# A nanobody against a DUF4288 domain-containing protein

The binder covered a largely helical patch, edged by loops, on a DUF4288 domain-containing protein from Neptunomonas. All structures and binding outcomes described here were computed, and none was measured.

Target sequence: MNSLYRYLHVIAYQEQEGLPSVVKVSSADHSYEDAGTNVTCTASRYEFSDGAIICCTEESDDDENDALCAEYWLTYRVLEHPENVIEPAMKQFTNRCQQAFWLKMQAVSR

Starting nanobody sequence: QVQLVETGGGLVQAGGSLRLSCAASGNTFDDLHMGWFRQAPGKQRELVAAIFSPTSIYYADSVKGRFTISRDNTKGSVYLQMNSLKPEDTAVYYCAALEKDLDPDAKPYWGRGTQVTVSS

Predicted complex (target, then binder):
Amino acid sequence: MNSLYRYLHVIAYQEQEGLPSVVKVSSADHSYEDAGTNVTCTASRYEFSDGAIICCTEESDDDENDALCAEYWLTYRVLEHPENVIEPAMKQFTNRCQQAFWLKMQAVSR
Amino acid sequence: QVQLVETGGGLVQAGGSLRLSCAASGNTFDDLHMGWFRQAPGKQRELVAAIFSPTSIYYADSVKGRFTISRDNTKGSVYLQMNSLKPEDTAVYYCAALEKDLDPDAKPYWGRGTQVTVSS
């Protein structure tokens, strides 16, 4: 078991049979200001039952943009691999619609 | 229920072009994110392109610059213009749709697929 997709699916949707579970989540606020614009940034660290550790960084501007697919940067990075290496070690999405489509449609196609 | 029907597949020489079309019926077309997957023999189905809004489009790295996804909300259709085709693009191409909802209950839909064969 070495697909990053499967770990992200657990983070996003819930435990799946035969996959590692999340045993700990911690979060940190890394928000900052860039040229007068506030950037909200949260980093969440997910520890899995198989020893994998994955960090999710979420960024958005503080513009009040209600568009369904507004820019919302998500970066997943493997910080610690389990016994079997996870590939790819990083995945980025530029909005939540992209993430939902990628995760939901791939799960059905399997 | 949404039904998706793909057309436009076929045989083409390397370097050629094809345009795939997918007609959606059932639900309001505007309520769907639309995309294309492909599956080559012996390989897993992979996401090729998706369109979420006029300004939010995804392409797989292997097709970026060669393929263009578009949608026509008046006709309820999504298109994949495939240029500079390579033998590696040979696959069954599937139209895919997901209800515009960010929760885990958003319902996915699949077409039956259309064969694209690129000869060298």

Residues are numbered sequentially along each chain, without an antibody numbering scheme. In the starting model, binder H33, F37, L47, A50, F52 and L98 surrounded the target's helical F101, while binder F37, L98, P108 and W110 lay against target M105. Each round introduced binder substitutions into the running best, initially the starting design.

## The helical face around target F101 and M105

In round 1, predicted recognition of the target was far poorer for the A96V/P108I variant. In CDR3, binder A96 had grazed target F101 and M105, and binder P108 had packed against target M105 and V108. The variant could not be placed reliably, leaving its contacts unknown. Both replacements were branched and bulkier, so crowding was a possible cause.

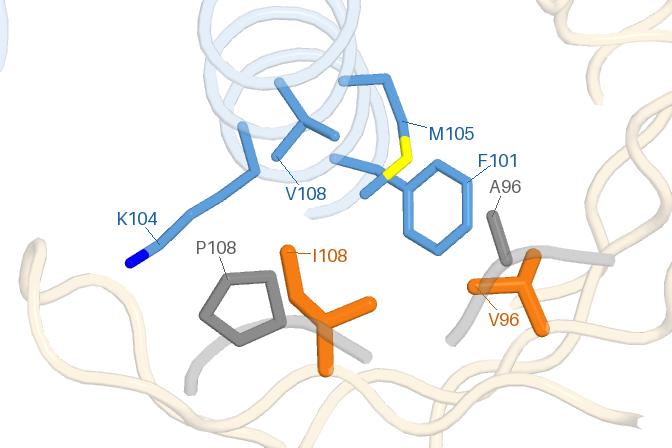
P108I and A96V beside target F101, K104, M105 and V108, with old side chains gray, new ones orange and target residues blue. Here and below, any dashes link polar atoms that lie close in one sampled model; the text follows the consensus of the predictions, so the two can differ.

With F52Y/S56G/K100L (round 2), the design likely ranked far below the running best as a binder. In CDR2, binder F52 had packed against target C69, C97, Q98 and F101, and binder S56 had hydrogen-bonded to target N95. Binder K100 had only brushed target L68. No dependable pose emerged, and the added tyrosine hydroxyl may have suited the mostly nonpolar site poorly.

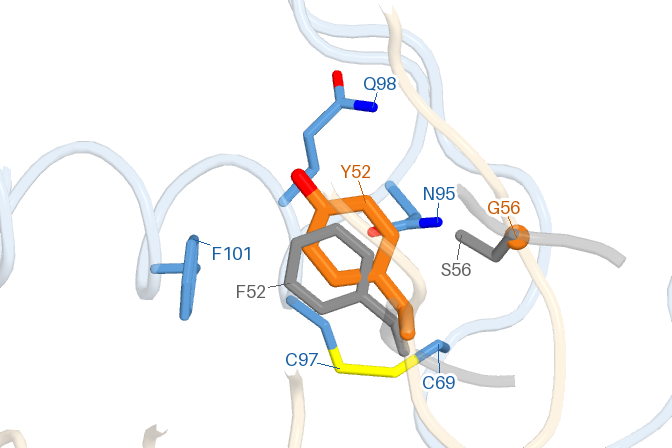
F52Y and S56G with target C69, N95, C97, Q98 and F101.

The predicted change in binding for F52W/A96M/L102Y (round 3) was a large decrease. Binder L102, in CDR3, had rested on target L68, R96 and C97. All three side chains grew, two of them beside target F101, and might have held the surfaces apart, although the complex was too uncertain to show this.

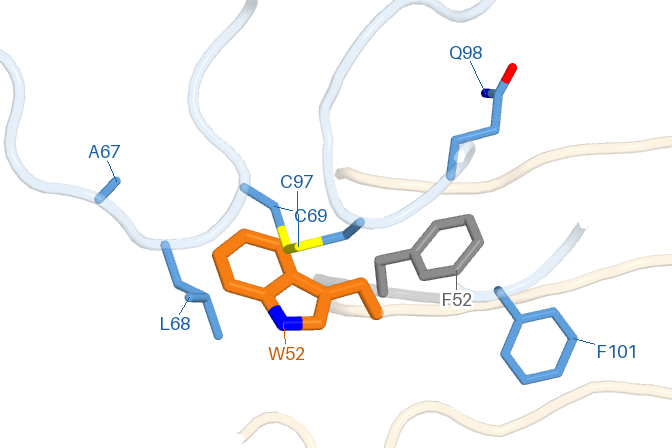
F52W, laid onto the earlier pose, with target A67, L68, C69, C97, Q98 and F101.

With H33M/G35Y/L98Y in place (round 4), modelled binding was much weaker than for the running best. In CDR1, binder H33 had packed against target C97 and F101, with binder G35 just reaching F101. Binder L98 had spanned target A100, F101, K104 and M105. No convincing arrangement replaced these contacts, perhaps because two new aromatic rings competed for the space that target F101 occupied.

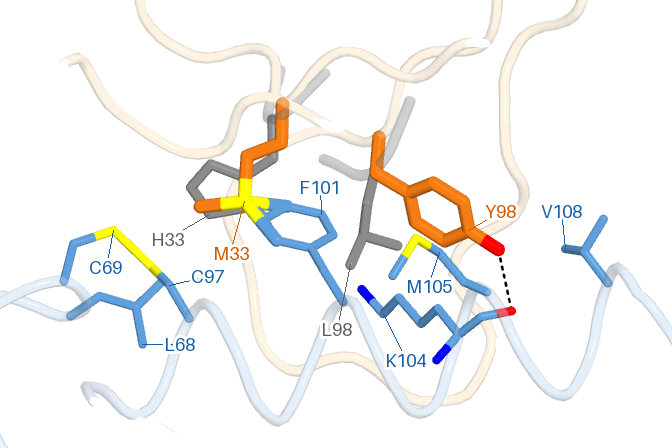
L98Y and H33M with target L68, C69, C97, F101, K104, M105 and V108.

Given G35V/S56T/Y109F (round 5), predicted binding dropped sharply, and the pose was unresolved. Threonine kept a hydroxyl where binder S56 had bonded to target N95, and phenylalanine kept the ring of binder Y109, a marginal neighbor of target M105. The less conservative G35V, which added a side chain near target F101, was thus a plausible but unproven cause.

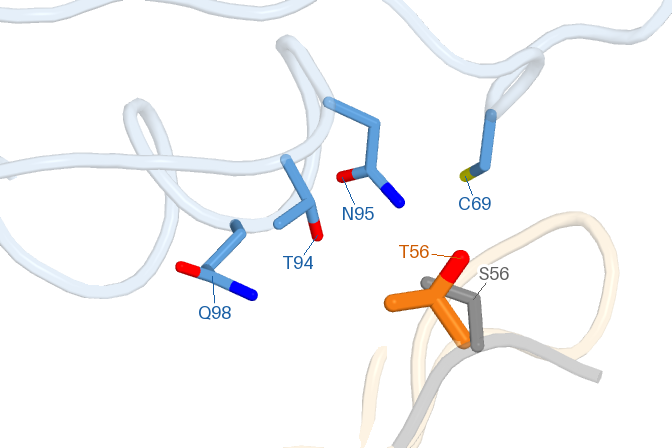
S56T, laid onto the earlier pose, with target C69, T94, N95 and Q98.

In the H33Y/F52L/Y109W variant (round 6), computed recognition was far poorer. Binder H33 and F52 had both presented flat rings to target C97 and F101. The substitutions enlarged one ring, removed the other and added bulk near target M105. The shape match may have suffered, but no trustworthy model was obtained, and the starting design remained the running best.

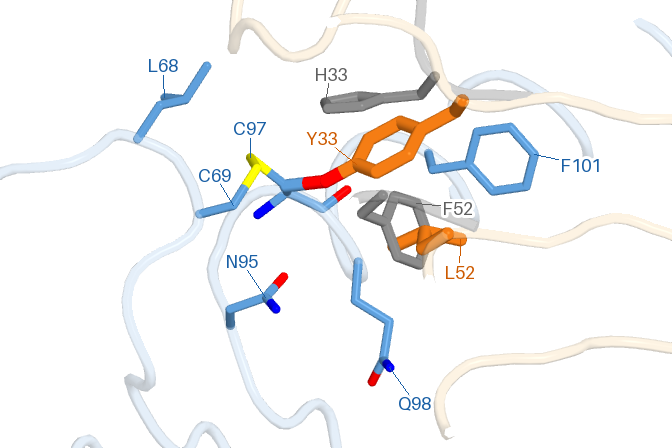
F52L and H33Y with target L68, C69, N95, C97, Q98 and F101.

## CDR3 and its neighbors along the target helix

With S56V/D103G/P104K (round 7), the design likely ranked above the running best as a binder. Binder V56 gave up the serine's hydrogen bond to target N95 and only brushed target C69 and N95. Binder G103 lightly touched target K104, whereas the aspartate had made no steady contact. Like the proline before it, binder K104 packed against target Y13 and formed a backbone hydrogen bond with target K104.

The unchanged binder A96 now packed against target F101. Replacing proline and introducing glycine may have freed CDR3 to settle closer to the helix, although no single substitution could be credited. All three were carried forward.

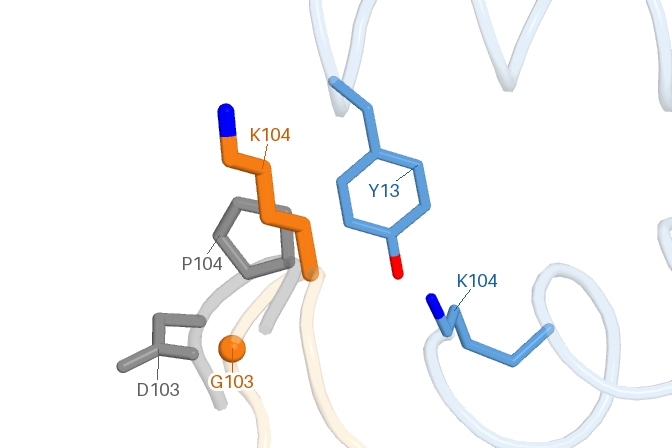
P104K and D103G with target Y13 and K104.

For A96W/L98R (round 8), the expected change in binding was a steep decrease. Binder A96 and L98 had both packed against target F101, and the variant had no reliable pose. Tryptophan probably needed more room than alanine left, and arginine brought a positive charge to a largely nonpolar contact beside target K104.

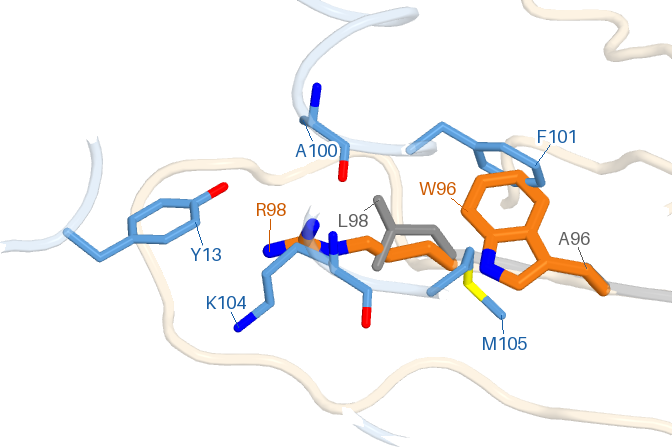
L98R and A96W, laid onto the earlier pose, with target Y13, A100, F101, K104 and M105.

With G35N/D105G/P108E in place (round 9), predicted binding was much weaker than for the running best. The substitutions put an amide near target F101, removed an acid that had grazed target K104, and placed a carboxylate where proline had met target M105 and V108. Burying polar groups against nonpolar residues is generally costly, which could explain why no credible complex formed.

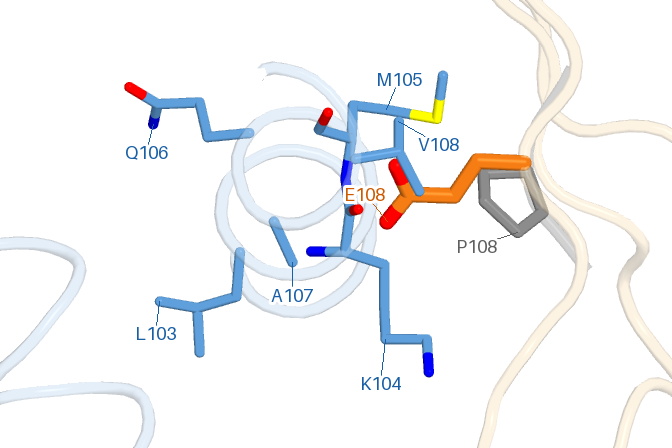
P108E, laid onto the earlier pose, with target L103, K104, M105, Q106, A107 and V108.

Given K100H/L102M (round 10), modelled binding fell steeply. Binder K100 had made only slight contact with target L68, whereas binder L102 had packed against target L68, R96 and C97. Methionine preserved the hydrophobic character, though not leucine's branched shape. The new pose was uncertain, and the contacts offered no clear reason for so large a loss.

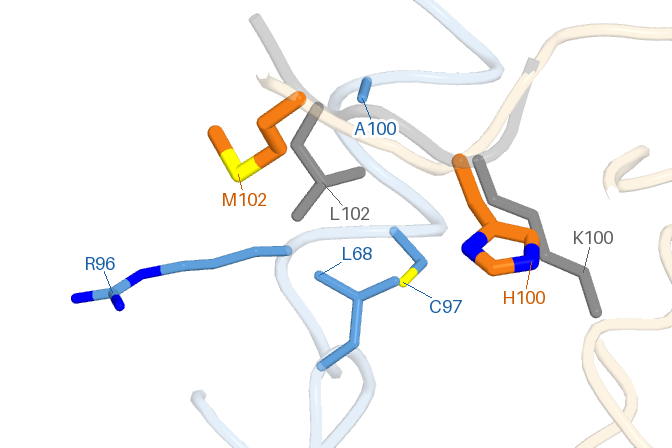
L102M and K100H, laid onto the earlier pose, with target L68, R96, C97 and A100.

In the A96W/A106Y variant (round 11), predicted recognition was far poorer, with no settled pose. Large aromatics replaced one binder alanine lying against target F101 and another skimming target K104. Tryptophan at position 96 had now fared badly with different partners, consistent with a shortage of space there.

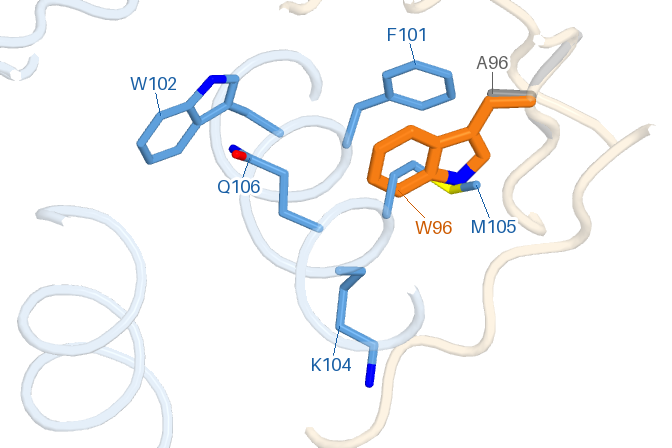
A96W, laid onto the earlier pose, with target F101, W102, K104, M105 and Q106.

## The aromatic contacts and the rim of the site

With F52Y/K100F/Y109V (round 12), the design likely ranked far below the running best and could not be positioned reliably. Binder F52 had packed against target C97, Q98 and F101, while binder K100 and Y109 had been peripheral to target L68 and M105, respectively. As in round 2, the hydroxyl at position 52 was a suspect, but that round had also replaced binder K100.

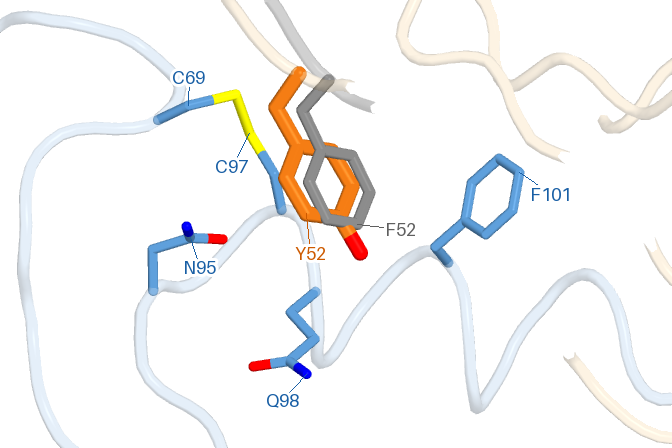
F52Y with target C69, N95, C97, Q98 and F101.

The computed change in binding for H33F/G103D/P108D (round 13) was a large decrease. Phenylalanine replaced the histidine lying against target C97 and F101, and aspartate returned to binder position 103, near target K104. Another aspartate replaced the proline facing target M105 and V108. No dependable complex was obtained, and, as in round 9, an acid on that nonpolar patch may have been unfavorable.

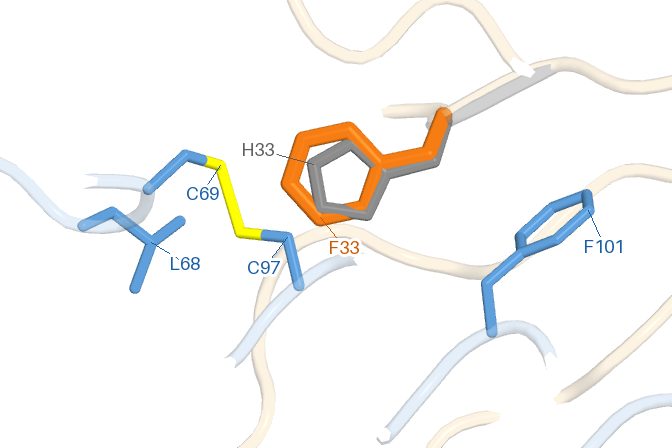
H33F, laid onto the earlier pose, with target L68, C69, C97 and F101.

With A96Y/D105E/Y109F in place (round 14), binding was expected to be much weaker than for the running best. The last two substitutions were conservative and altered only glancing contacts with target K104 and M105. The pose was indeterminate, but a large ring at binder position 96, against target F101, again suggested crowding.

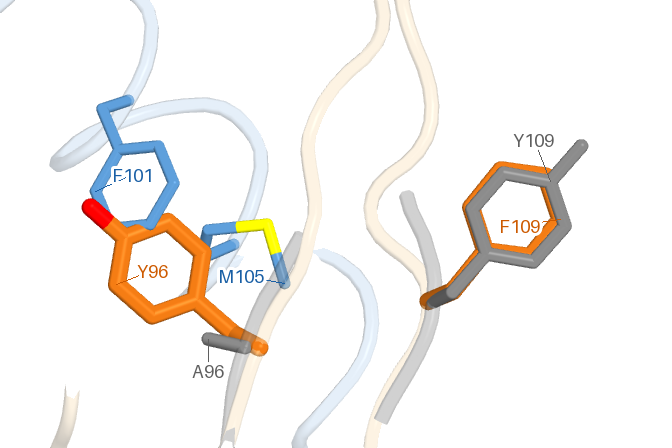
A96Y and Y109F, laid onto the earlier pose, with target F101 and M105.

Given F52Y/Y109R (round 15), predicted binding dropped sharply, without a convincing pose. The variant added a hydroxyl to the ring packed against target C97, Q98 and F101, and a charge near target M105. F52Y had now accompanied a large loss even with binder K100 retained, which strengthened the suspicion against it without excluding Y109R.

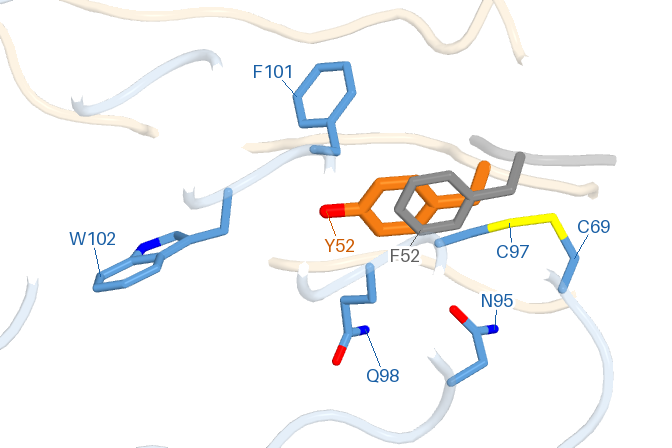
F52Y with target C69, N95, C97, Q98, F101 and W102.

In the H33F/P108G variant (round 16), predicted recognition was better. Binder F33 kept the histidine's contacts with target C97 and F101 and also reached target C69, plausibly because a larger, less polar ring suited this hydrophobic patch. Binder G108 only skimmed target M105 and V108, where proline had packed, but may have let the loop seat more easily. The two effects were not separated, although the result suggested that H33F alone had not caused the loss in round 13. Both substitutions were carried forward.

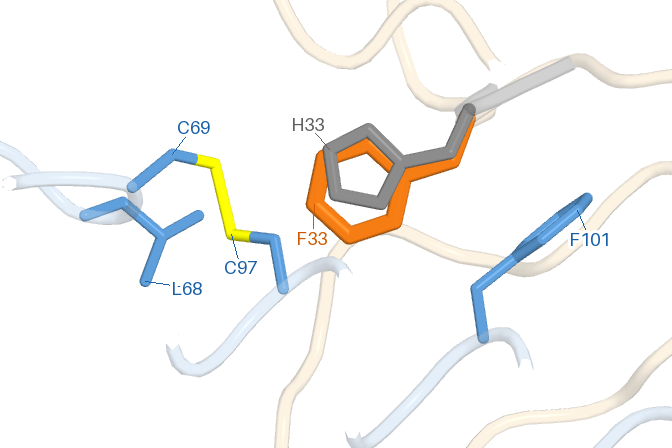
H33F with target L68, C69, C97 and F101.

With V56S/K104P/G108P (round 17), the design likely ranked below the running best as a binder. These reversions exchanged binder V56's packing on target C69 for the hydrogen bond to target N95 and restored proline packing on target M105. Binder P104 kept the contact with target Y13 and the backbone bond to target K104. Elsewhere, binder F33 gained target L68, but binder A96 lost its packing against target F101 and M105. The prolines may have held CDR3 in a less favorable shape, and the reversions were not kept.

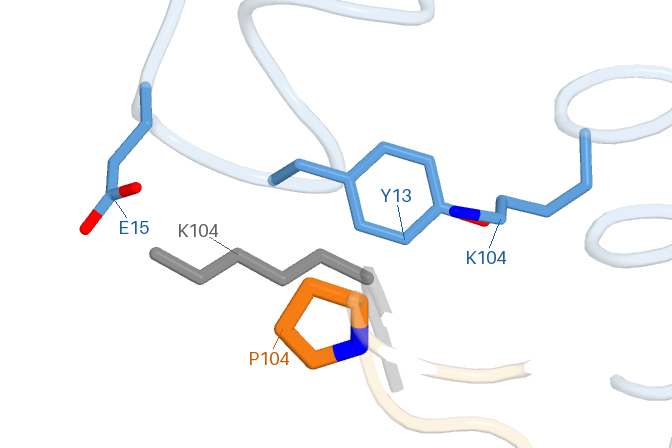
K104P with target Y13, E15 and K104.

## What the target wants from a binder

The best design overall came from round 16 and carried H33F/S56V/D103G/P104K/P108G. It was predicted to bind far better than the starting design, with moderate confidence in the modelled interface.

Final nanobody sequence: QVQLVETGGGLVQAGGSLRLSCAASGNTFDDLFMGWFRQAPGKQRELVAAIFSPTVIYYADSVKGRFTISRDNTKGSVYLQMNSLKPEDTAVYYCAALEKDLGKDAKGYWGRGTQVTVSS

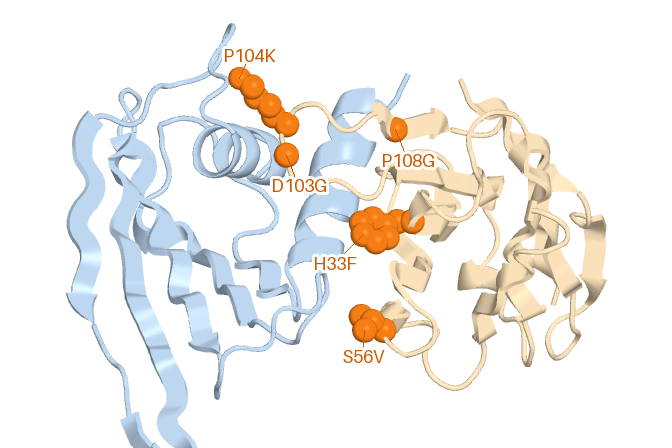
The whole final complex, with the target pale blue, the binder pale orange and side chains that differ from the start as orange spheres.

The predictions favored a close, nonpolar enclosure for target F101, built from phenylalanines at binder positions 33, 37 and 52, leucines at 47 and 98, and small alanines at 50 and 96. Binder L102 covered target L68, R96 and C97, binder V56 met target C69, and binder Y58 met target Q98. Framework W110 packed against target M105, V108 and S109 and hydrogen-bonded to the M105 backbone.

They also favored a CDR3 with glycine at 103 and 108 and lysine at 104. The backbones of binder K104 and A106 hydrogen-bonded to target K104, whereas the serine bond to target N95 appeared dispensable.

The predictions argued against enlarging binder G35 or A96, replacing F52, L98 or L102, or placing a branched or acidic side chain at 108. Variants altering the peripheral binder K100, D105 or Y109 also fared poorly. Because no substitution was tested alone, these cautions rested on combinations and remained inferences.